# Mutating a nanobody against a DUF7822 domain-containing protein

The target, a DUF7822 domain-containing protein from Bacteroidota: MANRAYLYSANKELTQFRDVSEWANEIPLFYKIILGSETQMSTSKIWNFELPIIITGDSKKGLKKFNDFLEYLETQADIDKEVISGFRQETQDFFEKYPERELDLFFMEAGEVYDLVGDLYPLEEQNEALYDEIISISKDIDEILEKKPENVFDFKDIYWLQEIKNNINTLSVYWTYVTYYSFNKS

The starting binder, a 120-residue nanobody (VHH): DVQLVESGGGLVQAGGSLRLSCAASGFSFRRFRQYWGRQAPGKGREWVSGISAQGGKTAYASSVKGRFTISRDNAKNTLYLQMNNLKPEDTALYYCARLSFLLAGPRPYWGQGTQVTVSS

The predicted pose of the binder on its target:
């Protein structure tokens, strides 16, 4: 059995939730990018746990930031433009086909992933660590998009950019309207 | 190479104090939250304290709150643990750690530790 991160969209009141993605045993990079706008922490809707183990971000701004970053990467000489364009197209196709799933916020339930090392790190401390990483990635992307360096991989020594250089599928997306743990199926 | 090297452990009488240091190298220390953990003889690892990347937010296990203070100096790539009013149950191997989600899954990395022994 996999320990999953779940991504939902939600209204601002956190009373409506729609499945949009899941990922086994880790937090994929595209979650961290799309959660990087107006990022907040919140409490779980799945776990009976009082401390914040949820991360939210503005869905429209997050999707725009992701699209703009991928469009920029398509300009880079060392990037397979067809693969990157494919990730953009998959994202666009999902929300065109299921427009009701683009609510106000993205809402990530990562408690199962945190639990993989929950005996060493409290779940809420892991949530804060992930929040810090999301904010850092968001700031890096903002600077990249402002300056538009000719070679992004030489711009700064940014570890997550080197992961993309080493394996472009670090940016792989997966969108689904059905997750292993679904909220309001109606 | 990511390295975390602890120092400052030793033998101390109950009620005494020690200050532990953790020297970090091989990664951008200031980008990561840092943690102290400990492992008593014959027991599993126990989380002790955490500090945000810029030092503005700290957290403590209930067993050490009020007695231990975590701090960091990002200019020196060094993490600290000030331990006051030490008790025999604080006897353990103390290690510093980081947690990152930038690679596959939550990825813990910790140092080899420094021994603290509190005599009664």
């Amino acid at each position: 059995m996999a320990n999953r991160a779940y991504l939902y969209s939600a209204n601002k009141e956190l009373t409506q939730f729609r499945d949009v993605s899941e990922w086994a045993n880790e937090i994929p990079l595209f979650y961290k990018i799309i959660l990087g706008s107006e990022t907040q922490m919140s409490t779980s809707k799945i776990w009976n746990f009082e401390l914040p183990i949820i991360i939210t971000g503005d869905s429209k701004k997050g999707l725009k930031k992701f699209n703009d970053f991928l469009e920029y990467l398509e300009t880079q000489a060392d990037i397979d433009k067809e693969v990157i364009s494919g990730f953009r197209q998959e994202t666009q196709d999902f929300f065109e086909k299921y427009p009701e799933r683009e609510l106000d916020l993205f809402f990530m339930e990562a408690g199962e992933v945190y639990d993989l090392v929950g005996d060493l790190y409290p779940l809420e401390e892991q949530n804060e660590a992930l929040y810090d990483e999301i904010i850092s990635i968001s700031k890096d992307i903002d600077e990249i998009l402002e300056k538009k360096p000719e070679n992004v991989f030489d711009f700064k020594d940014i570890y997550w950019l080197q992961e993309i250089k080493n394996n472009i599928n670090t940016l792989s997306v997966y969108w689904t309207y059905v997750t292993y743990y679904s909220f309001n199926k109606s | 190479d990511v390295q975390l090297v602890e120092s400052g452990g030793g033998l101390v009488q109950a009620g005494g104090s020690l200050r532990l240091s953790c020297a970090a190298s091989g990664f951008s220390f200031r980008r990561f939250r840092q943690y102290w953990g400990r492992q008593a003889p014959g027991k599993g690892r126990e989380w002790v304290s955490g500090i945000s990347a810029q030092g503005g937010k700290t957290a403590y296990a209930s067993s050490v709150k009020g007695r231990f203070t975590i701090s960091r100096d990002n200019a020196k790539n060094t993490l600290y643990l000030q331990m006051n009013n030490l008790k025999p149950e604080d006897t353990a191997l103390y290690y510093c750690a980081r947690l990152s989600f930038l690679l596959a899954g939550p990825r813990p990395y910790w140092g080899q530790g420094t021994q603290v022994t509190v005599s009664s």

The site is mostly helical. The target presents a nonpolar and aromatic stretch (Val113, Tyr114, Leu116, Val117, Leu120 and the loop residue Tyr121), followed by an acidic one (Glu125, Glu128, Asp132, Glu133 and Asp140).

All structures and binding outcomes here come from computation, and none has been measured. Each candidate is built on the incumbent, the best design so far, and compared with it. Mutations are always in the binder, and numbering is sequential along each chain, not by an antibody scheme.

## 1. Phe32Asn

Phe32, in CDR1, only grazes the target's Glu133. Replacing it with asparagine is predicted to be neutral, so the starting design remains the incumbent. Asn32 makes no steady contact with the target, and the ring probably contributes too little in this design to be missed.

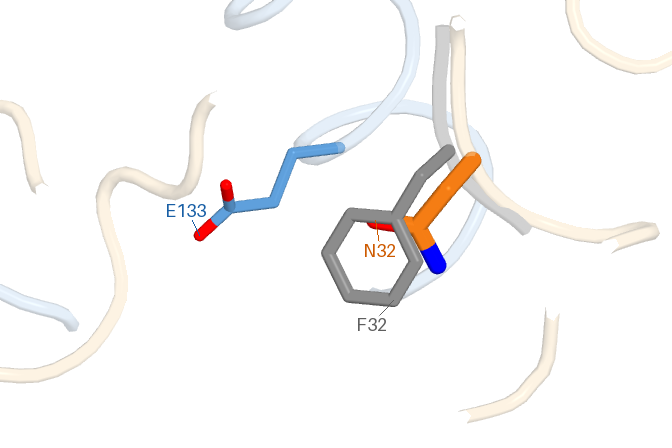
Phe32Asn beside target Glu133, with the old side chain in gray, the new one in orange and the target in blue. In every panel, a dashed line is a polar contact in that particular model; the text goes by what most predictions agree on, which may be fewer bonds.

## 2. Arg98Val

Arg98, in CDR3, hydrogen-bonds through its backbone to the target's Tyr121. With valine, computed binding stays about level, and the mutation is not kept. Val98 just brushes Tyr121, and the binder's Lys57 stops packing against target Glu128. The arginine side chain itself seems to add little.

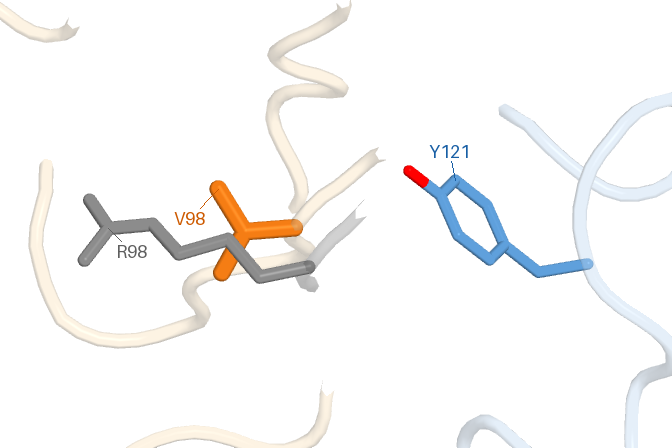
Arg98Val next to target Tyr121.

## 3. Tyr35Leu

Tyr35, in CDR1, rests against the target's Tyr121 and hydrogen-bonds to the backbone of Glu125. Predicted binding is much weaker with leucine, and the incumbent stays. The nanobody can no longer be placed reliably on the target. A likely reason is that leucine has neither the ring for aromatic packing nor a hydroxyl for hydrogen bonding.

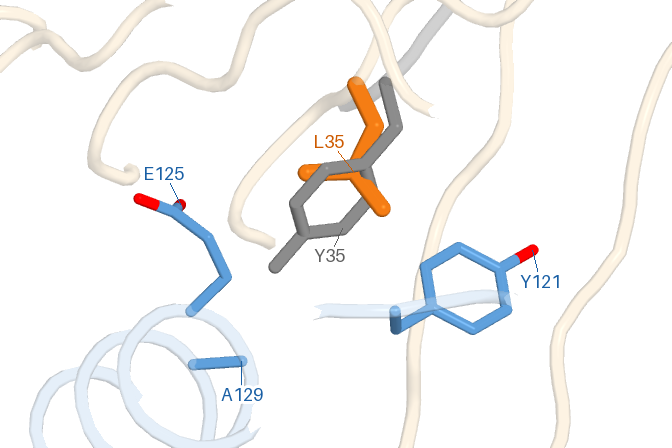
Tyr35Leu with target Tyr121, Glu125 and Ala129.

## 4. Ala104Pro

Ala104, in CDR3, makes a marginal contact with the target's Glu26. Proline leaves predicted binding essentially unchanged and is not adopted. Its own contact with Glu26 is equally faint, but its neighbors shift: Leu103 gains packing against target Thr170, Gly105 gains a backbone hydrogen bond to Glu26, and Pro106 loses target Val117. These gains and losses may cancel.

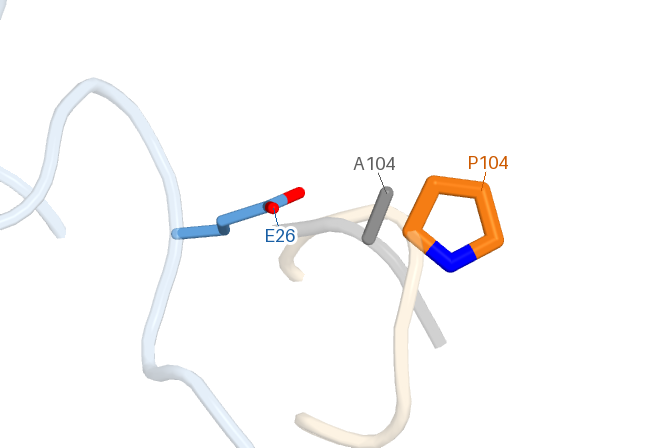
Ala104Pro near target Glu26.

## 5. Lys57Arg/Leu103Gly

Lys57, in CDR2, lies against the target's Glu128 and forms a salt bridge with it, while Leu103, in CDR3, leans on target Glu163. The modelled interface improves, making this candidate the incumbent.

Arg57 keeps the salt bridge, and Gly103 only skims target Glu26. The binder's Ala53 gains packing and a backbone hydrogen bond with target Asp132, which Arg33 no longer packs against. Arginine may seat CDR2 better on the acidic helix, or glycine may let CDR3 relax, but neither mutation is tested alone.

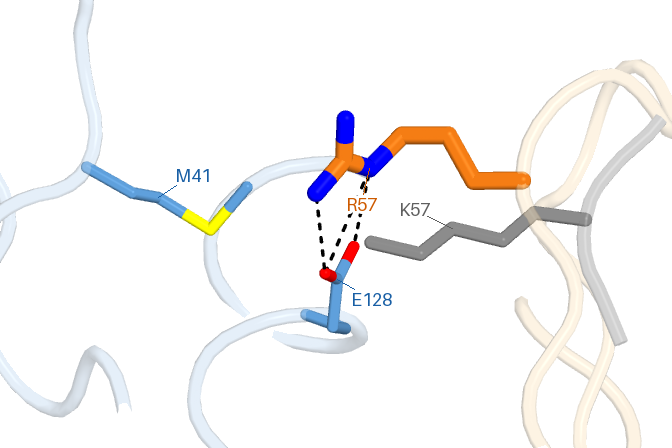
Lys57Arg with target Met41 and Glu128.

## 6. Pro106Val

Pro106, in CDR3, sits on the target's hydrophobic patch of Val113, Leu116 and Val117. Computed binding goes down sharply with valine, which is discarded. Val106 holds only Val117, while the binder's Pro108 loses Val117 and Trp110 loses target Leu120. Valine is also nonpolar, so proline's shape and backbone restraint are probably what position this stretch.

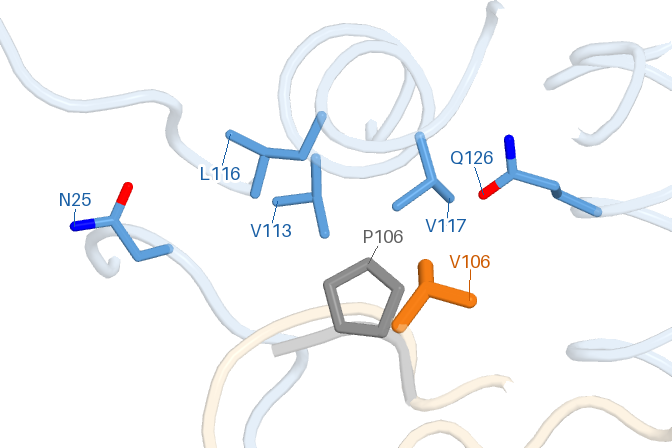
Pro106Val with target Val113, Leu116 and Val117.

## 7. Arg33Tyr/Pro106Tyr

Arg33, in CDR1, forms salt bridges with the target's Glu125 and Glu128 and contacts Ala129. Pro106 covers the hydrophobic patch. The pair is predicted to be strongly deleterious and is dropped.

Tyr33 hydrogen-bonds to Glu125 and still meets Ala129, but cannot form salt bridges, and Tyr106 makes only glancing contacts. The binder's Leu102 gains target Leu29, yet Tyr35 loses Glu125 and Phe101 loses its backbone hydrogen bond to Glu133. Lost charge and added bulk could both contribute.

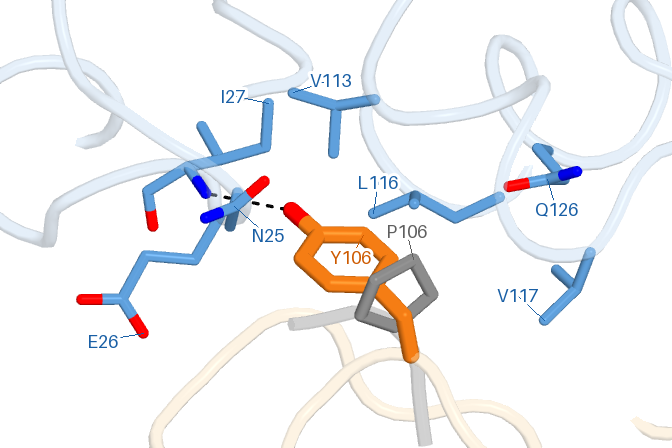
Pro106Tyr among target Asn25, Ile27, Val113, Val117 and Gln126.

## 8. Tyr35Ile/Ala97Arg

Tyr35 and the CDR3 residue Ala97 both contact the target's Tyr121, and Tyr35 also engages Glu125. Here the modelled interface deteriorates badly, so neither mutation is kept.

Both new residues reach Tyr121, Arg97 with an added hydrogen bond, and the binder's Leu99 gains target Ala129. However, position 35 loses Glu125, Pro106 loses target Val113 and Leu116, and Pro108 loses Val117. The long arginine may displace CDR3, although removing Tyr35 could be enough by itself.

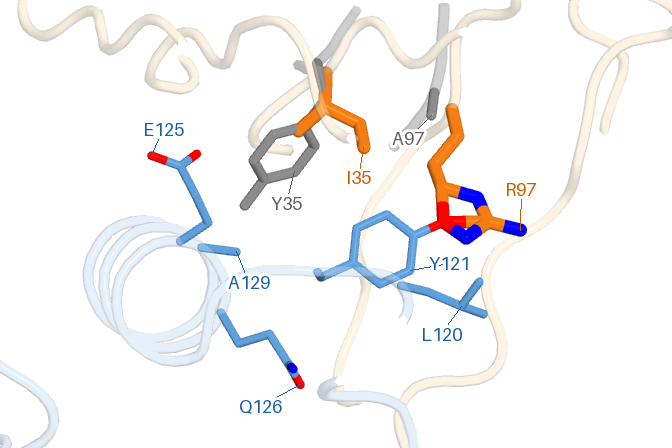
Tyr35Ile/Ala97Arg with target Leu120, Tyr121, Glu125, Gln126 and Ala129.

## 9. Leu99Ser

Leu99, in CDR3, nestles against the target's Tyr121 and Gln126. Serine makes predicted binding far weaker, and the incumbent stands. No dependable bound arrangement emerges. A small polar side chain presumably leaves a gap where leucine covers the tyrosine ring.

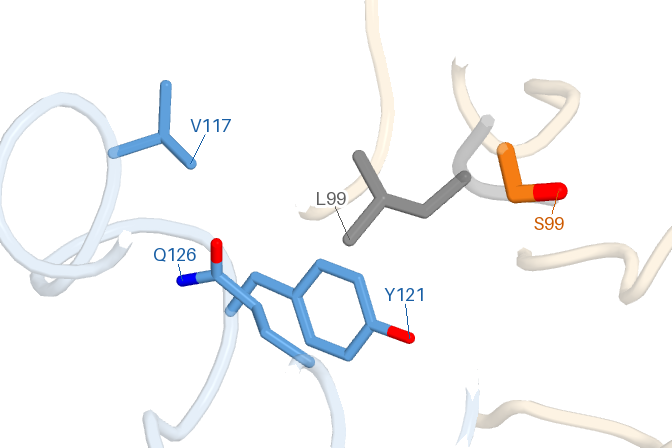
Leu99Ser with target Val117, Tyr121 and Gln126.

## 10. Ala59Arg/Pro106Ile

Ala59, in CDR2, lightly touches the target's Glu125, and Pro106 contacts Val113, Leu116 and Val117. Computed binding goes down, and the pair is set aside.

Arg59 gains packing and salt bridges with target Glu124 and Glu125. Ile106 keeps both valines but loses Leu116, and the binder's Pro108 and Trp110 lose Val117 and Leu120, respectively. The resemblance to Pro106Val suggests that disturbed CDR3 packing outweighs the new salt bridges, though the two effects are not separated.

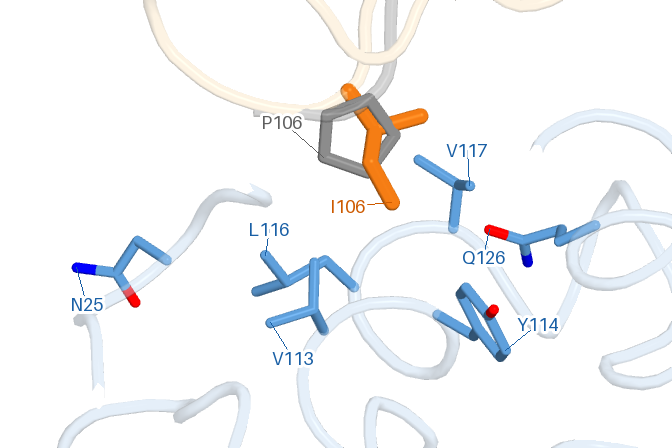
Pro106Ile with target Val113, Tyr114, Leu116 and Val117.

## 11. Gly50Gln

Gly50, in CDR2, is just within reach of the target's Glu125. Glutamine is predicted to be highly deleterious and is not retained. The complex is too uncertain to read contacts from. There may be no room for a long side chain where the binder's Arg33, Tyr35 and Trp47 already surround Glu125.

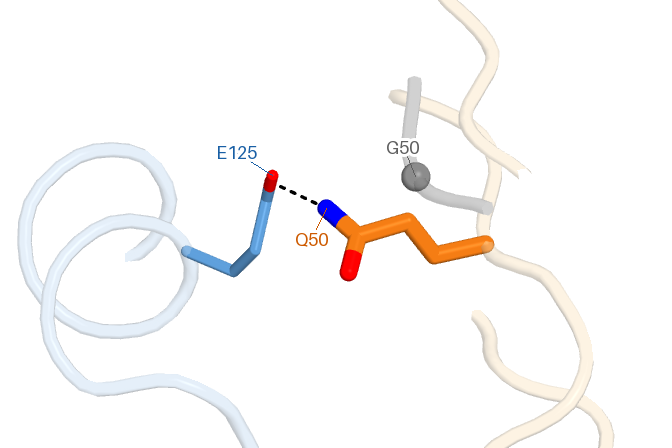
Gly50Gln beside target Glu125.

## 12. Pro106Tyr

This candidate changes only Pro106, which lies on the target's Val113, Leu116 and Val117. Predicted binding is much weaker, so proline stays. The binder has no trustworthy placement, plausibly because a large aromatic ring cannot fit in proline's space. This mutation could account for the outcome of candidate 7, leaving the separate cost of Arg33Tyr unknown.

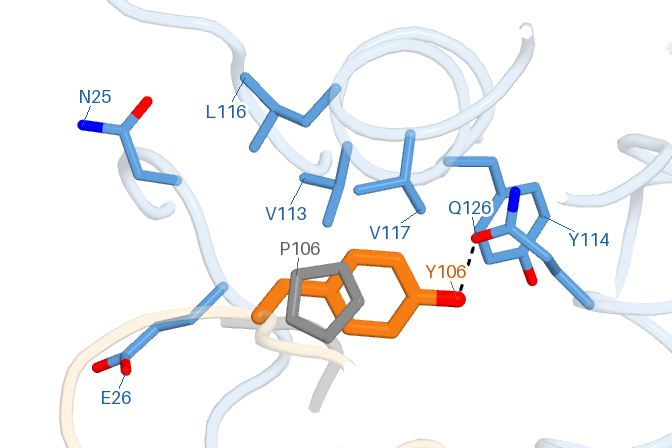
Pro106Tyr with target Val113, Tyr114, Leu116 and Val117.

## 13. Phe101His

Phe101, in CDR3, tucks among the target's Tyr114, Gln126, Ala129 and Leu130, while its backbone hydrogen-bonds to Lys32 and Glu133. With histidine, computed binding drops steeply, and the incumbent holds. No convincing binding mode is found. Histidine is aromatic but smaller and more polar, which likely suits this largely hydrophobic pocket poorly.

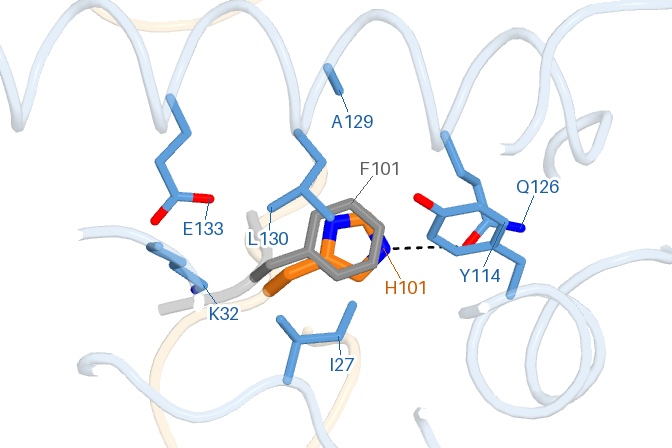
Phe101His among target Lys32, Tyr114, Gln126, Ala129, Leu130 and Glu133.

## 14. Arg33Lys/Tyr109His

Arg33 pairs with the target's Glu125 and Glu128 and contacts Ala129, whereas Tyr109, in CDR3, only grazes Tyr121. The modelled interface deteriorates, and neither mutation goes forward. Lys33 preserves the salt bridges and packing, and His109 still grazes Tyr121, so the contacts do not explain the decline. Either mutation could be responsible.

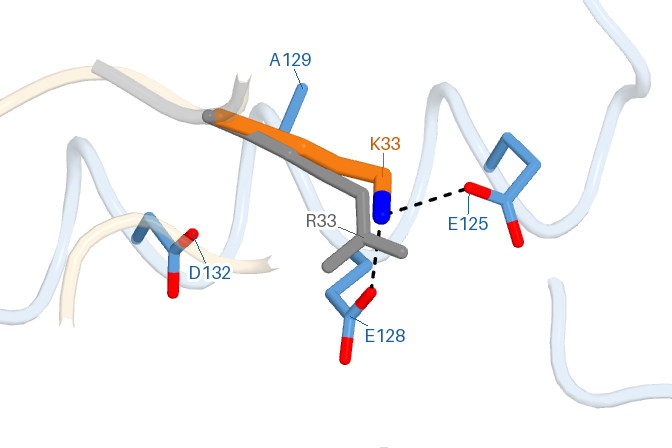
Arg33Lys with target Glu125, Glu128, Ala129 and Asp132.

## 15. Ala104Pro

In the current incumbent, Ala104 makes a backbone hydrogen bond to the target's Glu26. Predicted binding is stronger with proline, and this candidate becomes the incumbent.

Pro104 loses that bond and merely brushes target Asn25 and Glu26, so direct contacts do not account for the gain. The same mutation is neutral in candidate 4, before Lys57Arg/Leu103Gly. Perhaps proline's rigidity helps shape the loop once a flexible glycine precedes it.

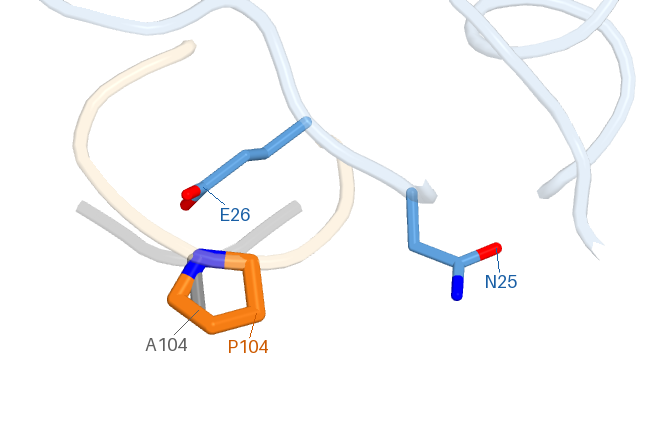
Ala104Pro near target Asn25 and Glu26.

## 16. Ser52Met/Leu102Val

Ser52, in CDR2, has a faint contact with the target's Asp132, and Leu102, in CDR3, rests on Tyr159 and Glu163. The combination is predicted to be strongly deleterious and is rejected.

Both new residues keep the old partners, and the binder's Arg33 gains a salt bridge to Asp132. However, Tyr35 loses its packing and hydrogen bond with target Glu125, and Ala53 loses its backbone hydrogen bond to Asp132. Methionine's bulk or valine's shorter reach may shift the binder on the acidic helix.

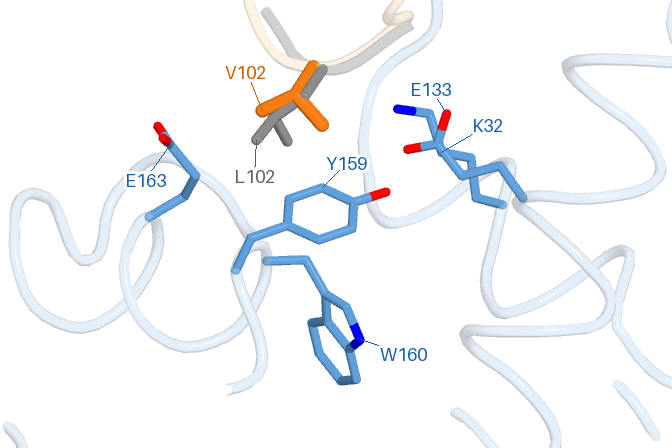
Leu102Val with target Tyr159, Trp160 and Glu163.

## The resulting design

The best design overall is candidate 15, carrying Lys57Arg/Leu103Gly/Ala104Pro. Its predicted binding is much stronger than that of the start, and its interface is modelled with confidence.

Its sequence: DVQLVESGGGLVQAGGSLRLSCAASGFSFRRFRQYWGRQAPGKGREWVSGISAQGGRTAYASSVKGRFTISRDNAKNTLYLQMNNLKPEDTALYYCARLSFLGPGPRPYWGQGTQVTVSS

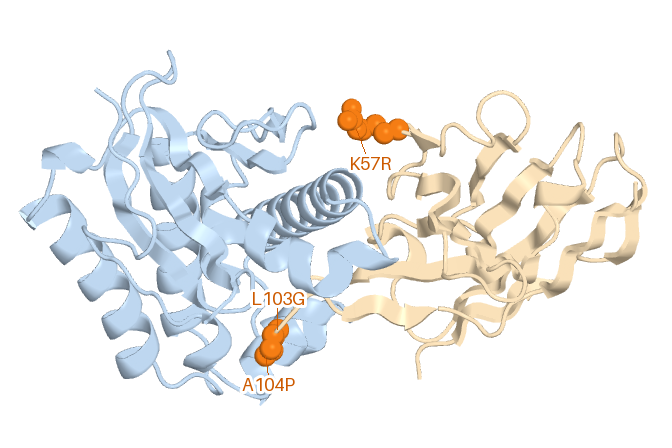
The whole final complex, with the target in pale blue, the binder in pale orange and the side chains that differ from the start as orange spheres.

## What this target wants from a binder

The predictions favor closely fitted nonpolar and aromatic side chains at the core. In the binder, that means Tyr35 against target Tyr121 and Glu125, Leu99 against Tyr121 and Gln126, Phe101 in the pocket by Tyr114 and Leu130, and Pro106 on Val113, Leu116 and Val117. The binder's Pro108 and Trp110 extend this packing, although neither is varied.

Along the acidic helix, the favored design places Arg33 opposite target Glu125 and Glu128, Arg57 opposite Glu128, and the untested Arg31 opposite Asp140. The computed gains come from the rim: Arg57 together with Gly103, then Pro104 in that background. A neutral mutation can therefore be worth retrying after its neighbors change.

The predictions argue against an aliphatic residue at binder position 35, serine at 99, histidine at 101, a long side chain at 50, and branched or aromatic replacements for Pro106. They also disfavor gaining a salt bridge or hydrogen bond at the expense of the core packing.